# Nanobody changes against a Crp/Fnr family regulator

The target was a Crp/Fnr family transcriptional regulator from Pseudomonadota, possibly one domain of it.

Target sequence: MPTDESRLLELFNELNEADRHALIRYAEFLAGRPVAGLPQPQAAAPAEPVLPETPKPIPRPESESVIKAVKRLSESYYMLDKNKLLNETSPLVTEHVMYGKAAEEVIDRLETVFEEHYQAYLERWS

Starting nanobody, numbered sequentially along the chain: QVQLQESGGGLVQAGGSLRLSCAGSGRTSGIYEMAWFRQAPGKEREFVSSISMGDDVTVYRDSVKGRFTIARDNAANAVYLQMNSLKPEDTAVYYCAAGLSGIPRAYWGQGTQVTVSS

Co-folded model of the target and the binder:
């Protein structure tokens, strides 16, 4: 207890001025006080954008596989919840793979699913 | 500091058109997105449309798609919202908003009233 205080003061006295300031700012951080002049690292949550994120403009190719289309749409709509999208996109991929539905038709449906989820995302911004 | 000024609101009959403008002043070079929001009395503010300043990608809420068009004036620090086929449900105060790189809050204008009579 008193030993820790004595050691801290001894070390502080051995530091140059810049390092003394750094030590004080670190101590303020540990004590839960604001650290002057430094941005605080965000603990658990990344900074949210202040306006809705917009889709990346990736043009649909004249011809593409259903798998390439899912990758393209996922990249365009990067802000959407991948787990929710998987629940709706997996049946559509199955229609192509298992039941032979044309790729173009399935891709049209995939684009609709992604746009619908994006509209739900926009509604969170109120 | 950025300041936003909306204009172009007014009273119009259903089916009519209005064009809202939002002019930015101050340090506008860092704006990465501009958007329109609206708030009807007793309701929460809701997103209407946005445009990304880098690639001009536009976004619309479903209820205004095909009726509203957002565009920017390349010669000015301004965006506008062309509102066609207006409905009484579009009645609200319309707010312009801007997001700036590195700033954790959006800048908001004071709003302009749009009233659509049946």
């Amino acid at each position: 207890m008193p030993t820790d205080e004595s050691r801290l003061l001894e070390l502080f006295n051995e530091l140059n001025e810049a390092d003394r300031h750094a030590l004080i700012r670190y101590a303020e951080f540990l004590a839960g006080r604001p650290v002057a002049g430094l941005p605080q690292p965000q603990a658990a949550a990344p900074a949210e954008p202040v306006l809705p994120e917009t889709p990346k403009p990736i043009p649909r190719p004249e011809s593409e596989s259903v798998i390439k289309a899912v990758k393209r749409l996922s990249e365009s709509y990067y802000m959407l919840d991948k787990n929710k999208l998987l629940n709706e996109t997996s049946p559509l991929v199955t229609e192509h793979v298992m039941y032979g539905k044309a790729a173009e038709e399935v891709i049209d449906r995939l684009e609709t699913v992604f746009e619908e989820h994006y509209q739900a995302y926009l509604e969170r911004w109120s | 500091q950025v300041q936003l000024q909306e204009s172009g609101g007014g009273l119009v009959q259903a089916g009519g058109s209005l064009r809202l403008s939002c002019a930015g002043s101050g340090r506008t070079s860092g704006i990465y997105e501009m958007a329109w929001f609206r708030q009807a009395p007793g309701k929460e503010r809701e997103f209407v449309s946005s445009i990304s300043m880098g690639d001009d990608v536009t976004v619309y809420r479903d209820s205004v798609k095909g009726r509203f068009t957002i565009a920017r004036d390349n010669a000015a620090n301004a965006v506008y919202l062309q509102m066609n086929s207006l409905k009484p449900e579009d009645t609200a105060v319309y707010y312009c908003a801007a997001g700036l790189s590195g700033i954790p809050r959006a800048y908001w204008g004071q709003g302009t009233q749009v009233t659509v009579s049946s």

All structures and binding effects here are model predictions, and experiments might show otherwise.

## 1. V57→D + G99→D

With V57→D + G99→D, predicted binding suffered greatly against the starting design, which remained the reference. The binder's V57, in CDR2, had rested on target P57, while G99, in CDR3, grazed target V50 and L51. The mutant could not be placed reliably. Carboxylates are costly to bury beside nonpolar groups, so either aspartate may have been responsible.

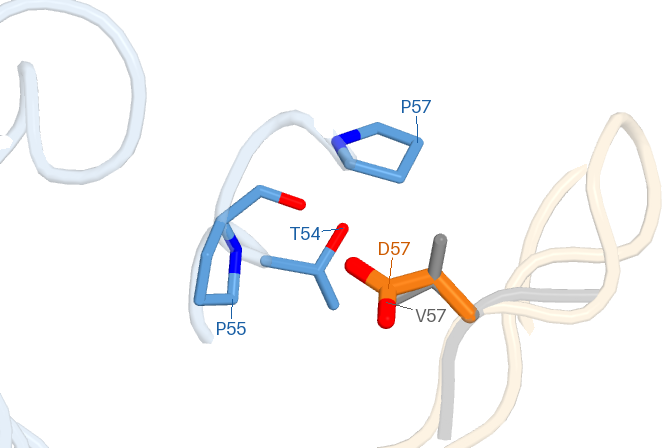
V57→D laid onto the reference pose near target T54, P55 and P57, with the old side chain gray, the new one orange and target residues blue. Dashes in these pictures mark polar contacts in a single prediction; some don't hold up in repeat predictions, and the text doesn't count them.

## 2. V57→I + A106→F

What V57→I + A106→F did to predicted binding was weaken it sharply. The binder's A106, in CDR3, had lain against target V50 and L51, and V57 against target P57. Both changes added nonpolar bulk, the phenylalanine much more. Crowding was plausible, but no dependable pose emerged to show it.

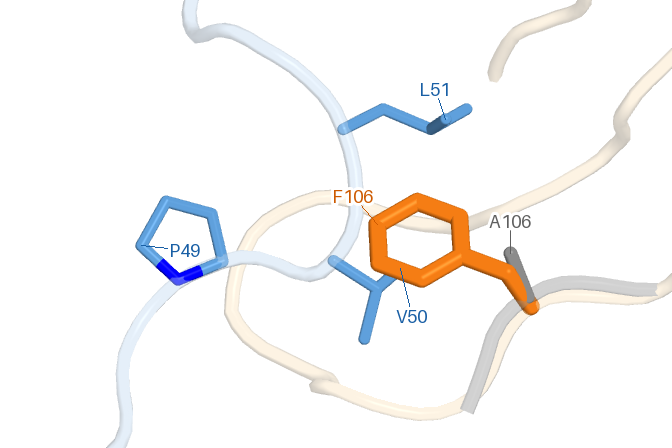
A106→F overlaid on the reference pose, with target P49, V50 and L51.

## 3. E33→L + G99→V

E33→L + G99→V was computed to be strongly unfavorable. The binder's E33, in CDR1, had leaned on target L51, which G99 only brushed. Adding hydrophobic groups near a leucine can help, but this mutant's position was uncertain. Leucine gave up a polar tip and valine restricted a flexible backbone, either of which could have mattered.

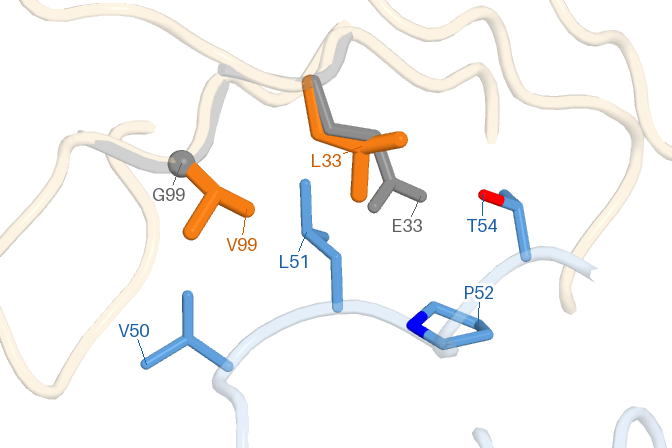
E33→L + G99→V overlaid near target V50, L51, P52 and T54.

## 4. Y32→N + R105→M

The modeling suggested that Y32→N + R105→M greatly loosened binding relative to the reference. The binder's Y32, in CDR1, had skimmed target V50 and L51, and R105, in CDR3, only V50. No trustworthy complex was obtained, and such faint contacts did not explain so large a loss.

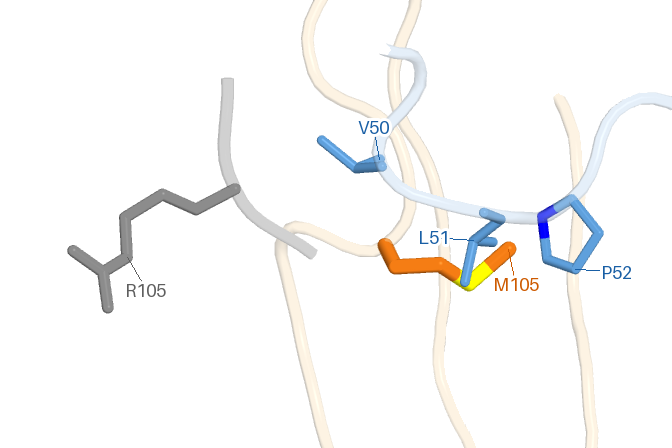
R105→M on the reference pose, beside target V50, L51 and P52.

## 5. A35→K + A98→T + G99→D

As for A35→K + A98→T + G99→D, predicted binding suffered badly. The binder's A35, in CDR1, had sat against target L51, with CDR3 residues A98 and G99 just reaching it. The new arrangement was unresolved. Replacing these small residues with larger charged or polar ones probably made a poor setting for the target's leucine.

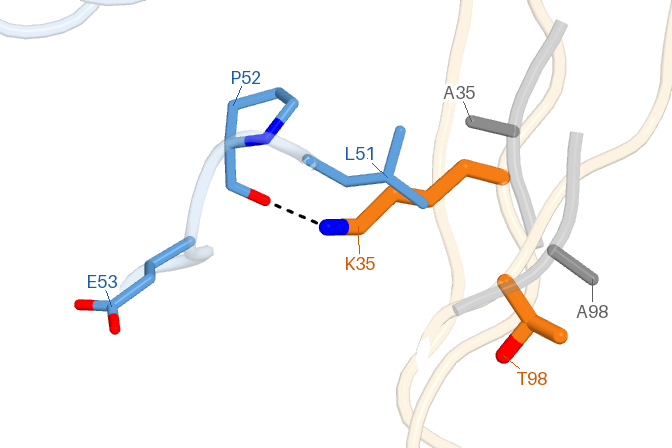
A35→K + A98→T with target L51, P52 and E53.

## 6. Y32→E + A98→I + R105→Y

The expected effect of Y32→E + A98→I + R105→Y was to weaken binding severely. All three binder positions had been at the fringe of target V50 or L51, and the mutant gave no credible pose. Altered charge or a disturbed loop shape could have contributed, but the contacts could not distinguish them.

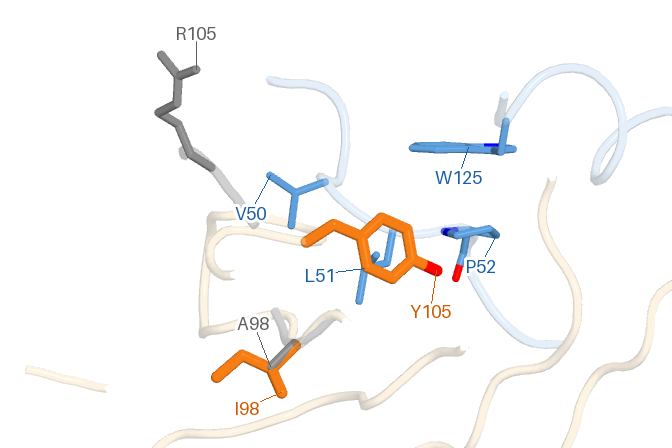
R105→Y + A98→I overlaid near target V50, L51, P52 and W125.

## 7. V57→T + G99→E + P104→A

V57→T + G99→E + P104→A was highly unfavorable in the prediction, which found no reliable placement. Threonine brought a hydroxyl to the binder position facing target P57, and glutamate put a charge near target V50 and L51. The binder's P104 had scarcely met V50, though its ring may have braced CDR3. These effects could not be separated.

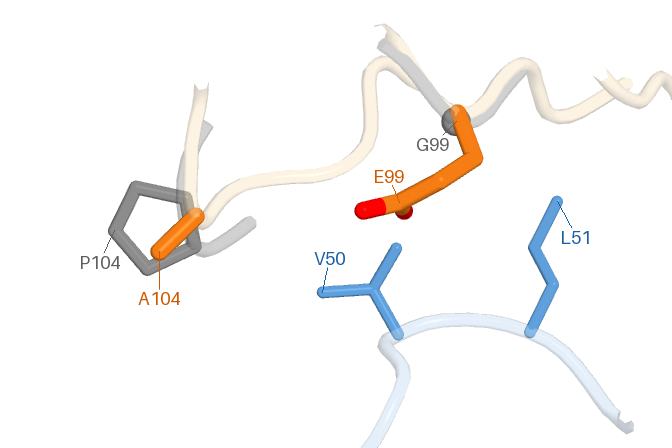
G99→E + P104→A on the reference pose, with target V50 and L51.

## 8. Y32→F + A106→F

The calculation suggested that Y32→F + A106→F loosened binding drastically, again leaving the pose in doubt. The first change merely removed a hydroxyl from a peripheral binder residue. The second put a large ring where a methyl group had met target V50 and L51. Its recurrence from mutant 2 made it the likelier cause, though it was never tested alone.

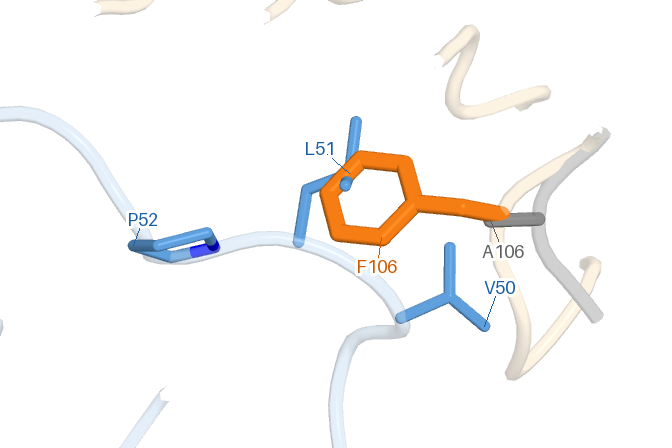
A106→F overlaid beside target V50, L51 and P52.

## 9. S50→Q + A106→P

With S50→Q + A106→P, predicted binding improved. The binder's S50, in CDR2, had only grazed target T54. The longer glutamine hydrogen-bonded to T54 and to the backbone of target P52, and also lay against that proline. Binder P106 kept alanine's contacts with target V50 and L51, and its compact ring may have stiffened CDR3.

Elsewhere, binder V57 settled against target T54, while E33 lost its packing with target L51. Either change could have driven the gain, and both were carried into the new reference.

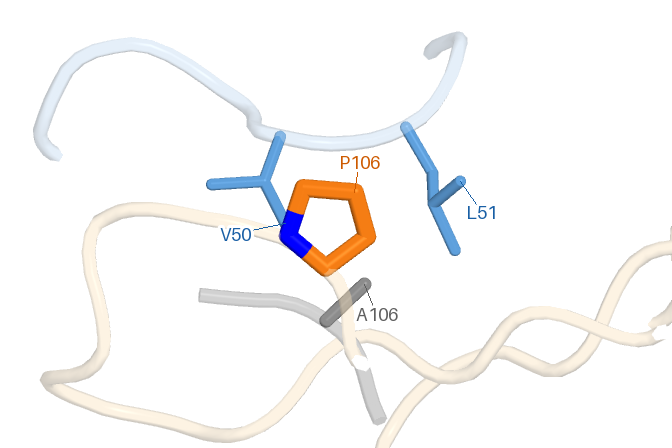
A106→P with target V50 and L51.

## 10. E33→Q + V57→L

What E33→Q + V57→L did to modeled binding was weaken it greatly, so mutant 9 remained the reference. There, binder E33 had hydrogen-bonded to target T54. Glutamine instead met target L51 and bonded to the backbone of target P52. Binder L57 touched T54 as valine had, and V59 gained contact with target L122. These reasonable-looking contacts did not account for the loss.

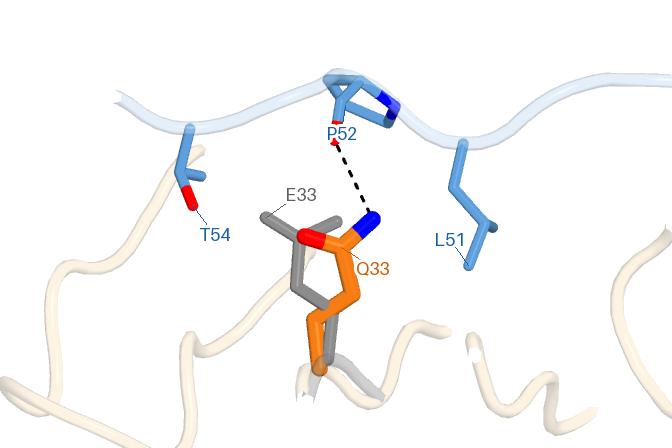
E33→Q near target L51, P52 and T54, with the old binder laid onto the new pose.

## 11. S52→L + G99→A + L100→V

S52→L + G99→A + L100→V was predicted to be favorable. In CDR2, binder S52 had hydrogen-bonded to target T54, and leucine replaced that bond with nonpolar contact. Binder A99 nestled against target L51, which glycine had hardly reached. Neither leucine nor valine at CDR3 position 100 touched the target consistently.

Binder E33 also regained L51, and V59 met target L122. Closer nonpolar packing plausibly explained the gain, although no change was isolated. All three passed into the new reference.

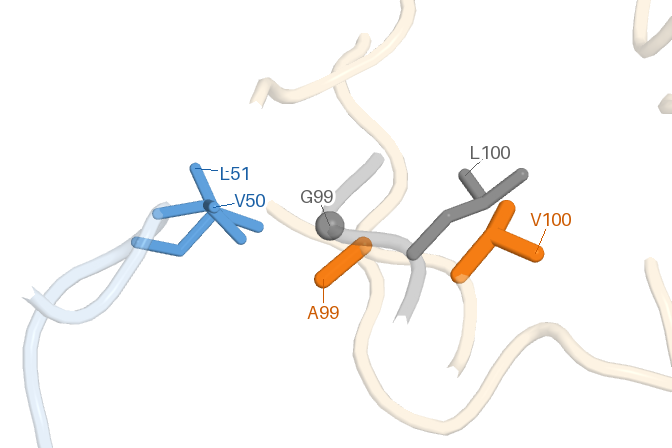
G99→A + L100→V beside target V50 and L51.

## 12. P104→Y + P106→H

The modeling suggested that P104→Y + P106→H made binding far looser than in the reference. Binder P104 had brushed target V50, and P106 had rested on target L51. The mutant had no dependable pose. Exchanging both prolines for aromatic residues may have relaxed CDR3, crowded the target, or both.

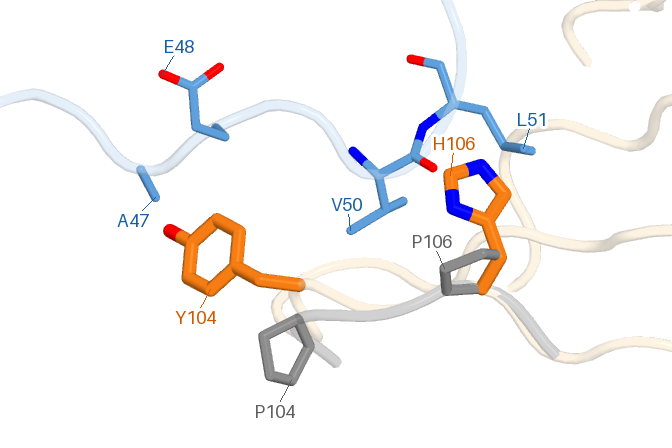
P104→Y + P106→H overlaid near target A47, E48, V50 and L51.

## 13. E33→N + R105→K + P106→L

For E33→N + R105→K + P106→L, predicted binding suffered heavily. Binder N33 still met target L51, and K105, like arginine, only skimmed target V50. L106 reached both V50 and L51, whereas the reference's proline engaged L51. However, binder A99 lost its hold on L51. The larger residue at 106 may have gained contact at the expense of the neighboring fit.

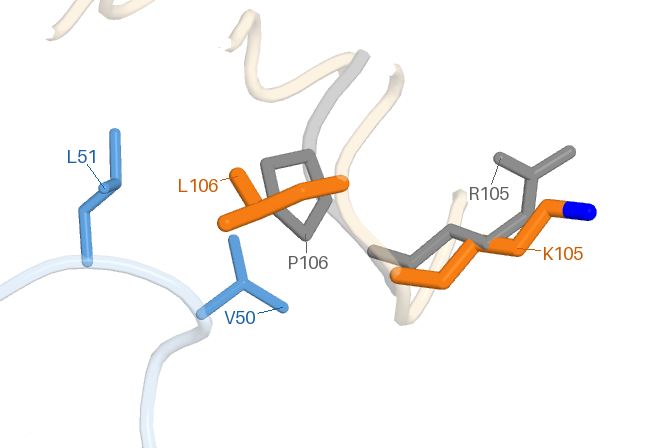
P106→L + R105→K with target V50 and L51.

## 14. A35→V + P106→M

The computed effect of A35→V + P106→M was to weaken binding sharply. In the reference, binder A35 lightly touched target L51 and P106 sat firmly against it. Both replacements were nonpolar but larger, and the complex could not be modeled with confidence. Space around L51 therefore seemed limited.

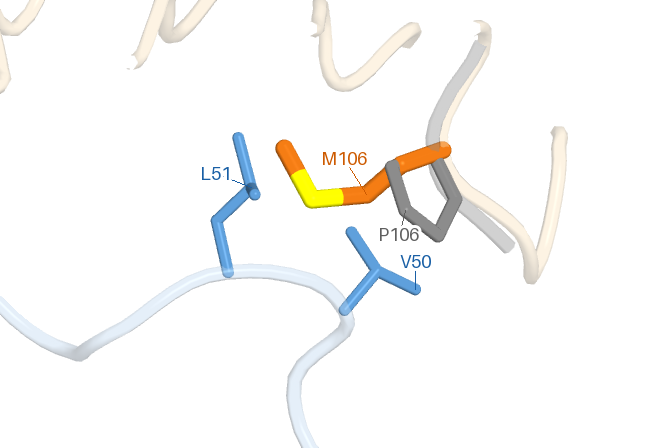
P106→M on the reference pose, near target V50 and L51.

## 15. E33→V + V57→Y + R105→W

E33→V + V57→Y + R105→W was very unfavorable in the model. These binder positions had met target L51, T54 and, faintly, V50, respectively. Two large aromatic groups and the loss of a polar side chain might have disrupted the fit along this loop, but the pose was too uncertain to tell.

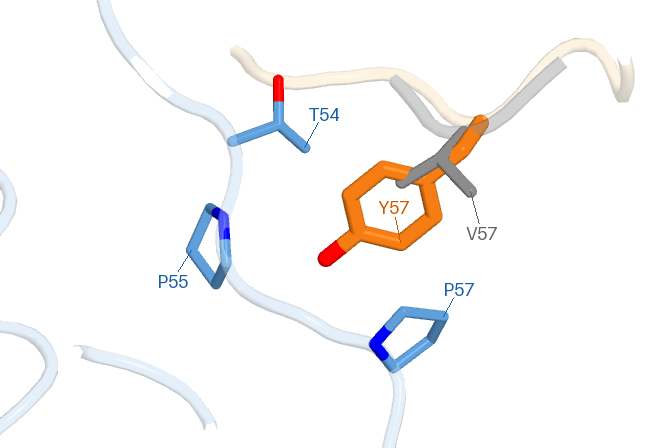
V57→Y overlaid beside target T54, P55 and P57.

## 16. E33→N + V57→D + P106→A

The modeled complex suggested that E33→N + V57→D + P106→A loosened binding relative to the reference. Binder N33 preserved contact with target L51. Where valine had pressed on target T54, D57 only grazed T54 and P57. Likewise, A106 just brushed target V50 and L51, losing proline's close fit to L51. Thinner packing at both sites was a reasonable explanation.

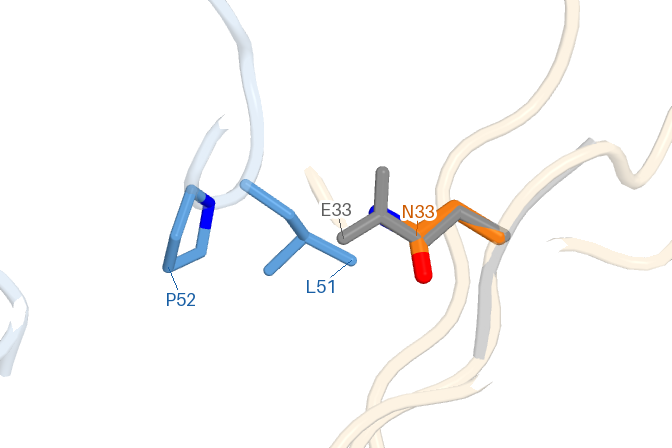
E33→N near target L51 and P52, with the old binder placed on the new pose.

## 17. L52→N + A99→V

With L52→N + A99→V, predicted binding suffered greatly, and no reliable pose remained. Asparagine removed the binder leucine that had lain on target T54, while valine added branching where A99 had fitted against target L51. As in mutant 3, valine at 99 may have been too large, but it was again accompanied by another change.

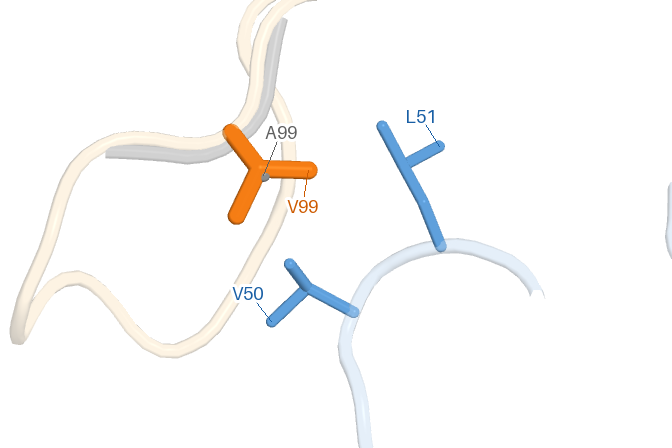
A99→V overlaid near target V50 and L51.

## 18. E33→Q + Q50→S

What E33→Q + Q50→S did to predicted binding was strengthen it, and both changes were kept. Binder Q33 retained contact with target L51 and hydrogen-bonded to the backbone of target P52. An amide can donate to a backbone carbonyl, which a charged glutamate cannot. Restoring binder S50 gave up glutamine's interactions with P52 and T54, leaving a faint touch on T54. Binder V57 regained target P57, while V59 lost target L122.

The bond to P52 thus passed from position 50 to 33. Mutant 10 had glutamine at both and fared poorly, so the two may have competed, although that mutant also differed at other positions.

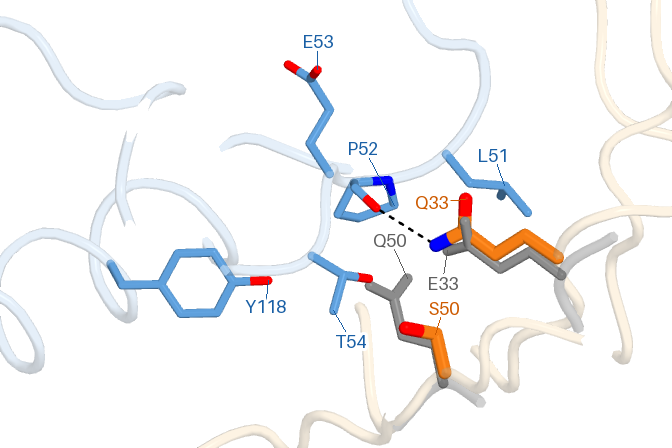
Q50→S + E33→Q with target L51, P52, E53, T54 and Y118.

## The resulting design

Mutant 18 was the best overall, with a confidently modeled interface and far better predicted binding than the start. Its net changes were E33→Q + S52→L + G99→A + L100→V + A106→P.

Final sequence: QVQLQESGGGLVQAGGSLRLSCAGSGRTSGIYQMAWFRQAPGKEREFVSSILMGDDVTVYRDSVKGRFTIARDNAANAVYLQMNSLKPEDTAVYYCAAAVSGIPRPYWGQGTQVTVSS

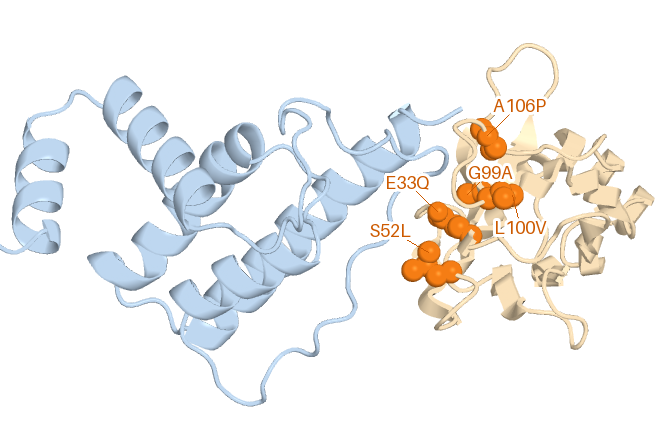
The whole final complex, with the target pale blue, the binder pale orange and side chains that differ from the start as orange spheres.

## What the target wanted

The predictions favored a close, mostly nonpolar fit around the target loop from V50 to P57. Target L51 was central, surrounded by binder Q33, A35, F37, A99 and P106. Small residues appeared to suit 35 and 99, and a compact proline suited 106. Glutamine at 33, paired with serine at 50, supplied a hydrogen bond to the backbone of target P52. Aliphatic binder residues L52, V57 and V59 covered target T54, with V57 also reaching P57.

The framework carried the rest. Binder F37 met target W125 and S126, F47 met target P52 and L122, and V59 met target Y118. On the target's helix, Q119 hydrogen-bonded with the binder's Y60 backbone and with D62, while E115 formed a salt bridge with binder K65 despite the like charge of D62 nearby. These positions were never varied, so their aromatic, nonpolar and polar roles rested on contacts alone.

The predictions disfavored mutants with charge or branching at binder positions 35 and 99, large side chains at 106, or any tested replacement of Y32, V57, A98, P104 or R105. Because changes always came in groups, these were cautions rather than isolated effects. Overall, the models favored modest additions that fitted the target loop over added bulk.